# Side-chain swaps in a nanobody modelled against a DUF2442 domain-containing protein

The starting design is a 113-residue nanobody (VHH), modelled against a DUF2442 domain-containing protein from a Calditrichota bacterium. All structures, and all changes in binding, come from a prediction model and are not measurements.

Target: MKKIVDVKVKKHFVIWLKYADGVSGEIDLSSYAKKGVFNIWDDSAVFANVSIGEFGELRWTDEVELCADALYLKLTGQKPEDLFKQLSKESVNA

Starting design: EVQLVESGGGVVQPGGSLRLSCVASRIDIRYIAFAWYRQTPGNQRDWLATINIFGDTEYADSVKGRFTVSRDNAKNTVYLQMNSLRPEDTALYYCRDGRYLYWGQGTLVTVSS

A model of the two together, with the target as the first chain:
């Protein structure tokens, strides 16, 4: 699993992430904002209330979270199969 | 029970300053983002400023450069420093937490000339 080590809210719907491997960048999450459980992000206080969960996920509420590996793919543009290969190697080398 | 209590409102002349406080009870603000809103009679609450646990802030254009949101985790308190106040800043001011979605009861600010 790719591990998020830092998160900042740059503005409403925009976050910056840093991973333990040094990958970092900004992600615009506005595309998620109109879908189901993510509609609570319309409240700026709710969107800003982000933290890194026990399993490395980004959490806003008990029901609203994003997977660290999914965000890593979004940042890097990698295909899921390439990330799976990386995670298999990291598990063996740990 | 979680409570948010705003204070620091009052009457001030145009160009004056006030600092509002939002004291939280029964929650630890270290893990919670907060926002300030204001409301005039007959209108919806307008968002003013937001601060998160990392110290990231965002401001509405109408108050940017005049208002500053801050937090003191040791006092479990969020602040709104309001400078260069104008008559149009007259309103009931509220804080709101980003996790449990509570509102305070509000504190009245009147800017009169």
């Amino acid at each position: 699993m790719k591990k998020i080590v830092d998160v900042k809210v740059k503005k409403h719907f925009v976050i910056w992430l840093k991973y333990a491997d040094g990958v970092s960048g900004e992600i615009d999450l506005s595309s998620y904002a109109k879908k189901g459980v993510f509609n609570i992000w319309d409240d700026s206080a709710v969107f800003a209330n982000v933290s890194i969960g026990e399993f490395g996920e980004l959490r806003w509420t008990d029901e609203v979270e994003l997977c660290a590996d999914a965000l890593y793919l979004k940042l890097t543009g990698q295909k899921p199969e390439d990330l799976f290969k990386q995670l298999s190697k990291e598990s063996v080398n740990a | 029970e979680v409570q948010l209590v705003e204070s620091g409102g009052g009457v001030v002349q145009p160009g004056g300053s006030l600092r509002l406080s939002c004291v939280a009870s029964r929650i630890d603000i270290r893990y919670i983002a907060f926002a300030w809103y204001r409301q005039t009679p007959g209108n919806q609450r307008d968002w003013l400023a937001t601060i998160n646990i990392f110290g990231d802030t965002e401001y509405a254009d109408s108050v940017k450069g005049r208002f500053t949101v801050s937090r003191d985790n040791a006092k479990n308190t969020v602040y709104l420093q309001m400078n260069s106040l104008r008559p149009e800043d007259t309103a009931l001011y509220y804080c709101r937490d980003g996790r449990y979605l509570y509102w305070g009861q509000g504190t009245l600010v009147t800017v009169s000339s």

Numbering is sequential along each chain and follows no antibody scheme. The nanobody's CDR1 and framework lie against a short target helix and its flanking loops, from Asp43 to Asn49, with CDR3 Arg96 forming a salt bridge to target Asp43. CDR2 reaches across to target Val7 through His12, mostly a strand. Each variant is built on, and compared with, the best design so far, called the working design. Swapped residues always belong to the binder.

1. Gly98Leu/Arg99Tyr alters CDR3, where the glycine grazes target Ala45, Val46 and Asn49 and the arginine grazes Asn49. The variant performs on par with the starting design in silico and is not kept. The binder repositions: Leu98 meets target Ala45 and hydrogen-bonds through its backbone to Asn49, while Tyr99 reaches target Arg59, Thr61 and Asp62. Binder Ala33 loses its hold on target Ala48 and Asn49, so gains and losses may cancel.

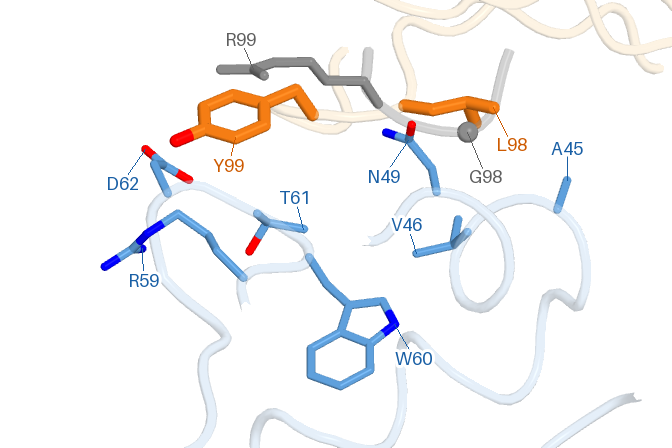
Gly98Leu/Arg99Tyr near target Ala45, Asn49, Thr61 and Asp62, with old side chains gray, new ones orange and target residues blue. The close-ups each come from a single predicted structure, whose polar contacts are dashed; the discussion ignores those that don't recur across predictions.

2. Phe34Val/Ala35His changes CDR1, where Phe34 only skims target Ala45 and Ala35 rests against it. In silico, the variant underperforms by a wide margin, and no reliable placement emerges. Histidine may be too bulky against the helix, or losing the phenylalanine may unsettle the nanobody's core; the two effects are not separated.

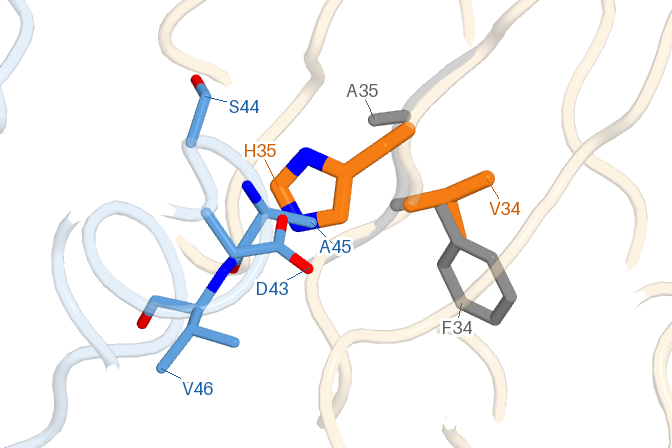
Phe34Val/Ala35His overlaid on the earlier pose, near target Asp43 to Val46.

3. Ala33Trp/Asp56Val/Glu58Tyr replaces CDR1 Ala33, which contacts target Ala48 and Asn49, and CDR2 Asp56 and Glu58, which hydrogen-bond to the target backbone at Val9 and His12, respectively. The combination heavily underperforms in silico. Its placement is uncertain, and crowding by tryptophan and the loss of polar contacts are both plausible causes.

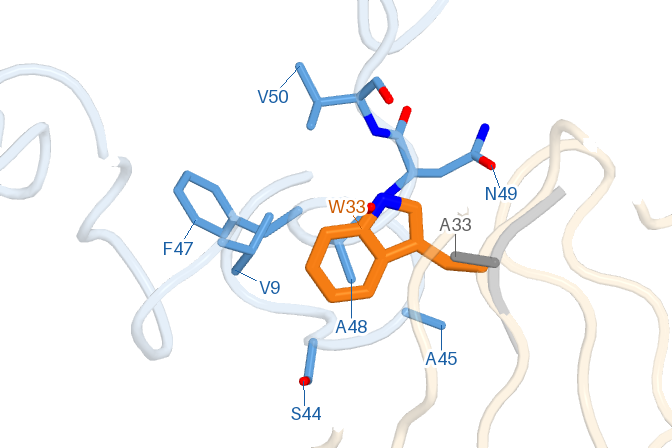
Ala33Trp overlaid on the earlier pose, near target Ala45, Ala48 and Asn49.

4. Glu58Leu removes the CDR2 carboxylate that lies against target Lys11 and His12 and bonds to the His12 backbone. This variant outperforms the starting design in silico and becomes the working design. Leu58 gives up the hydrogen bond and settles against target Val9 and Lys11. Valine and the hydrocarbon stem of lysine offer a nonpolar surface, which probably suits leucine better than a charge that is costly to strip of water.

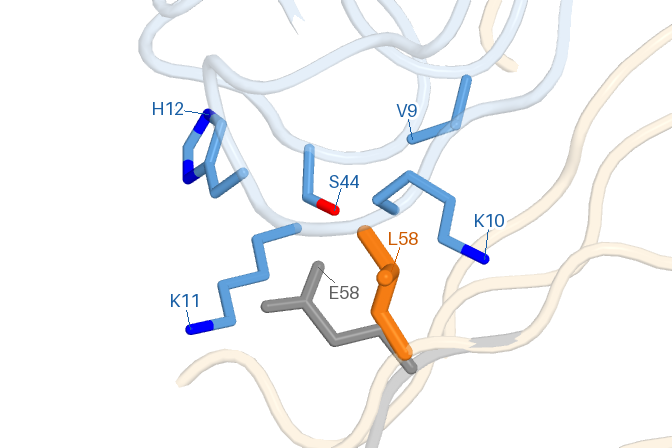
Glu58Leu beside target Val9, Lys11 and His12.

5. Phe54Tyr adds a hydroxyl to the CDR2 ring that rests on target Val7. Performance in silico is essentially unchanged, and the swap is not kept. Tyr54 holds Val7, also contacts target Val50 and hydrogen-bonds to its backbone. The new bond may only repay the cost of taking the hydroxyl out of water.

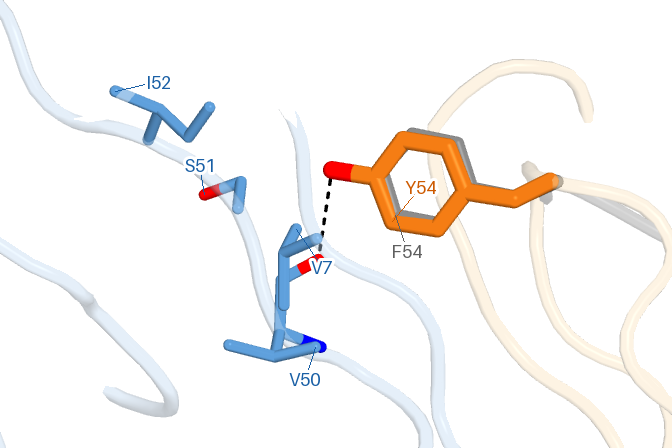
Phe54Tyr beside target Val7 and Val50.

6. Phe54Tyr/Leu101Met pairs the same swap with one in CDR3, where Leu101 just reaches target Val46. The pair outperforms the working design in silico, and both swaps are carried forward. Tyr54 repeats its contacts, Met101 lies firmly against Val46, and binder Arg96 fits more closely against target Asp43. Since Tyr54 alone makes little difference, the methionine probably matters, by itself or with the tyrosine. Its long, flexible side chain may reach the valine more easily.

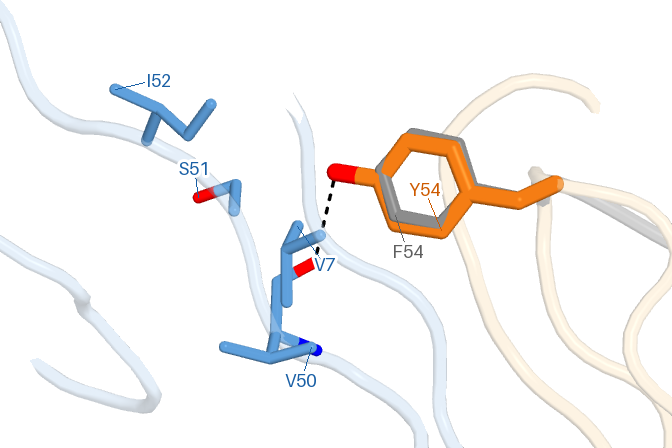
Phe54Tyr beside target Val7, Val50, Ser51 and Ile52.

7. Asp28Asn neutralizes a CDR1 residue with no lasting target contact. The variant is level with the working design in silico and is set aside. Asn28 also stays clear of the target, so charge here appears to matter little.

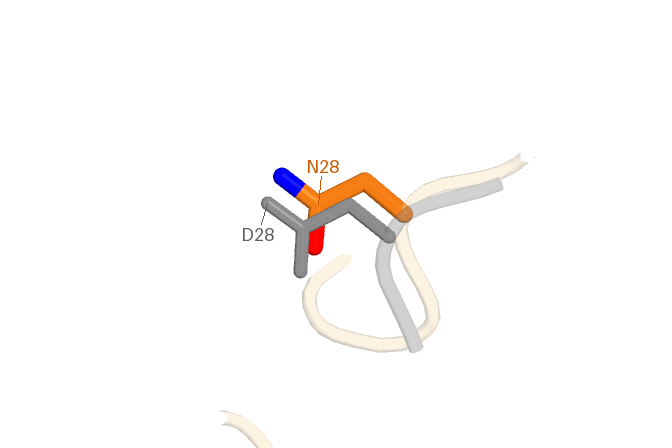
Asp28Asn, with no target residue near enough to draw.

8. Ile32Val/Thr57Ile shortens a CDR1 residue that brushes target Asn49 and replaces a CDR2 residue that lies off the interface. No appreciable change follows in silico, and neither swap is retained. Val32 still brushes Asn49 and Ile57 finds no partner. Binder Thr50 loses some contact with target Ser44, at no evident cost.

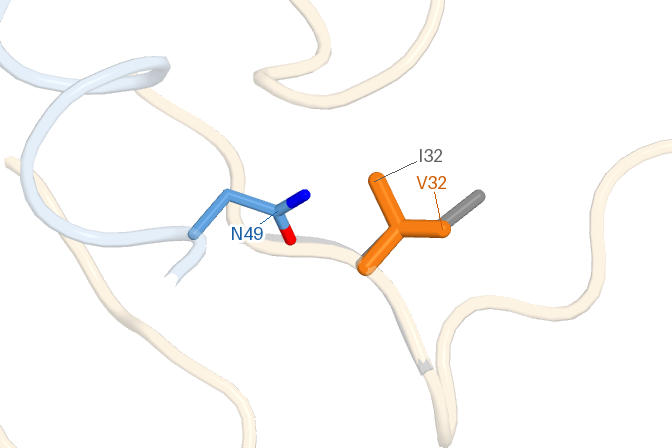
Ile32Val near target Asn49.

9. Ile32Val alone trims a methyl group from the residue at the edge of target Asn49. It matches the working design in silico and is not adopted. Valine keeps the same glancing contact, suggesting that the methyl contributes little.

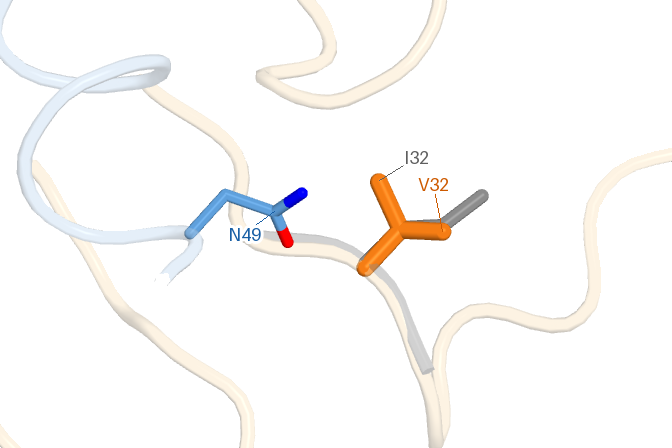
Ile32Val beside target Asn49.

10. Asp28Asn/Ile32Val/Thr57Ile combines these peripheral swaps; of the old residues, only Ile32 approaches the target, at Asn49. The in silico result is again about even, and the working design stands. Asn28 and Ile57 remain unengaged, Val32 skims Asn49, and binder Thr50 again loosens from target Ser44. The swaps show no sign of reinforcing one another.

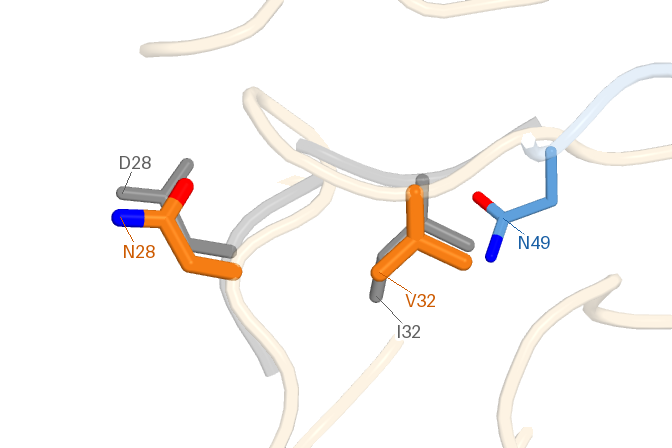
Asp28Asn and Ile32Val, shown with target Asn49.

11. Leu58Gln/Asp97Arg makes polar the CDR2 residue now resting on target Lys11 and reverses a CDR3 charge that lightly touches target Ala45. The variant falls far short in silico, with no dependable binding geometry. Glutamine may weaken the nonpolar contact, and an arginine next to binder Arg96 may disturb CDR3, but neither is tested alone.

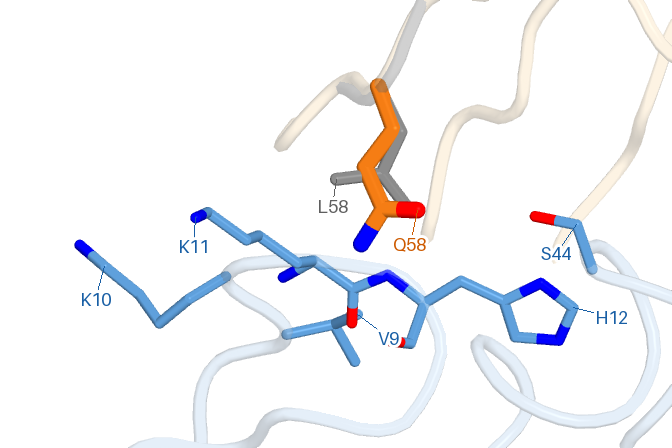
Leu58Gln overlaid on the earlier pose, near target Val9, Lys11 and His12.

12. Gly98Phe puts a ring where CDR3 passes close to target Ala45, Val46 and Asn49. This single swap underperforms severely in silico, and the model cannot place the binder with confidence. Space beside the helix is probably limited, consistent with the repositioning in variant 1, where leucine occupies this position.

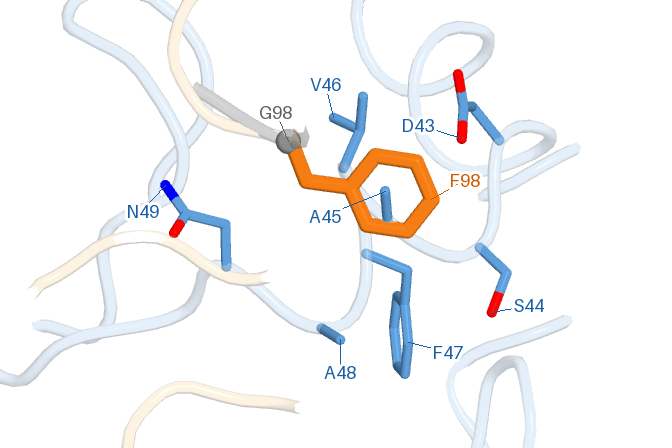
Gly98Phe overlaid on the earlier pose, near target Ala45, Val46 and Asn49.

13. Thr57Ile alone changes the CDR2 residue that makes no regular contact with the target. The variant neither outperforms nor underperforms in silico and is not kept. Isoleucine makes no regular contact either, presumably because it points away while its neighbours face the target strand.

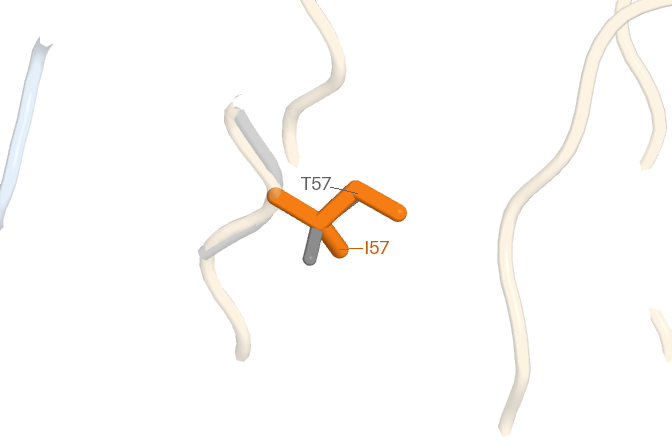
Thr57Ile, with no target residue within drawing range.

14. Leu58Glu/Met101Gly restores glutamate at the CDR2 contact with target Lys11 and removes the CDR3 side chain lying on target Val46. In silico, it underperforms sharply. Glu58 regains its bond to the target His12 backbone, but Gly101 no longer reaches the target. Binder Thr50 and Tyr54 also lose close contact with target Ser44 and Val50, respectively. Both swaps remove nonpolar surface and may share responsibility.

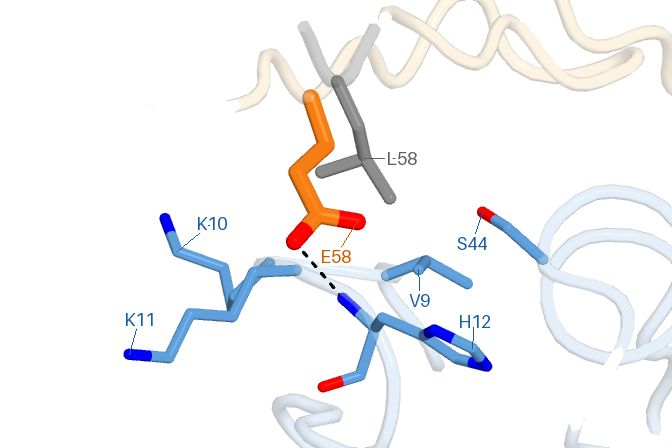
Leu58Glu beside target Val9, Lys11 and His12.

15. Ile32Pro replaces the CDR1 residue that grazes target Asn49. The variant underperforms the working design in silico. Pro32 grazes Asn49 too, so the contacts do not explain the loss. Because valine is tolerated, proline's restricted backbone may be the cause, perhaps straining the loop next to binder Ala33.

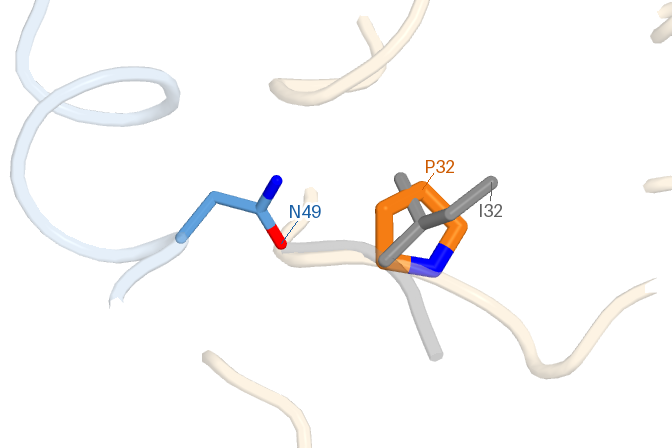
Ile32Pro near target Asn49.

16. Ile29Val/Ile53Arg/Thr57Ile changes one CDR1 and two CDR2 residues, none in regular contact with the target. Together they outperform the working design in silico, and all are carried forward. Only Arg53 reaches the target, lightly, at Val50 and Ser51, which hardly explains the gain. A long polar side chain may suit this exposed edge, or Val29 may adjust CDR1. Ile57 alone is neutral, and neither other swap is isolated.

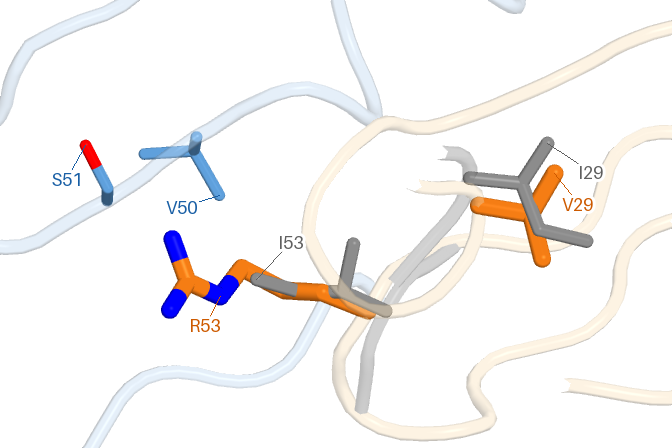
Ile29Val and Ile53Arg, shown with target Val50 and Ser51.

17. Tyr54Val removes the CDR2 ring that spans target Val7 and Val50 and bonds to the Val50 backbone. The variant greatly underperforms in silico. Val54 does not reach the target, binder Asn52 loses target Ala48, and binder Asp56 loses target Lys8, although Arg53 gains contact with target Asn49. Since phenylalanine and tyrosine perform alike, the ring probably matters more than the hydroxyl and may steady the whole loop.

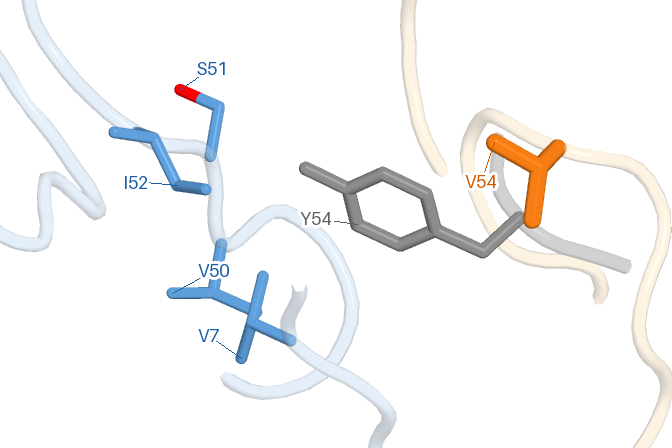
Tyr54Val beside target Val7 and Val50.

The best design overall is variant 16, which carries Ile29Val/Ile53Arg/Phe54Tyr/Thr57Ile/Glu58Leu/Leu101Met. It far outperforms the start in silico, with a confidently predicted interface.

Final design: EVQLVESGGGVVQPGGSLRLSCVASRIDVRYIAFAWYRQTPGNQRDWLATINRYGDILYADSVKGRFTVSRDNAKNTVYLQMNSLRPEDTALYYCRDGRYMYWGQGTLVTVSS

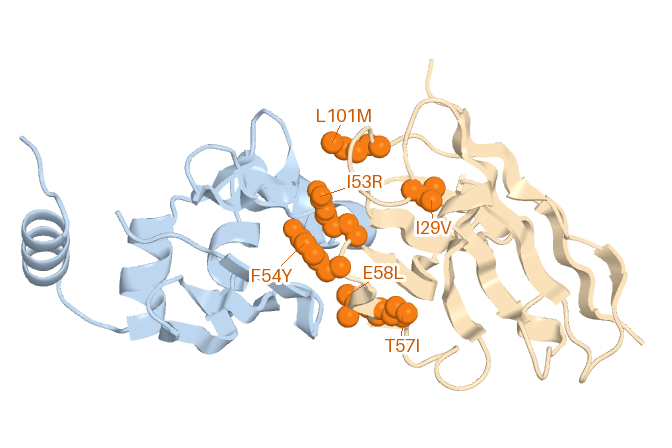
The final complex, with the target pale blue, the binder pale orange and side chains that differ from the start as orange spheres.

For this target, the predictions favor a binder with an aromatic ring at position 54 across target Val7 and Val50, leucine at 58 against target Lys11, and a flexible nonpolar residue such as methionine at 101 against target Val46. Arg53 and Val29 accompany a predicted gain, without individual evidence.

The favored design also preserves a polar network whose members are not tested singly. Binder Tyr37 and Arg96 engage target Asp43, binder Trp47 and Thr50 bond to target Ser44, and binder Asn52 and Asp56 bond to the target backbone at Ala48 and Val9. Small residues at binder positions 33, 35 and 98 sit against the target helix and Asn49.

The predictions argue against a ring at 98, proline at 32 and shrinking 54 to valine. On evidence from combined swaps only, they also disfavor bulk at 33 or 35, arginine at 97 and glycine at 101. Asn28, Val32 and Ile57 make little predicted difference.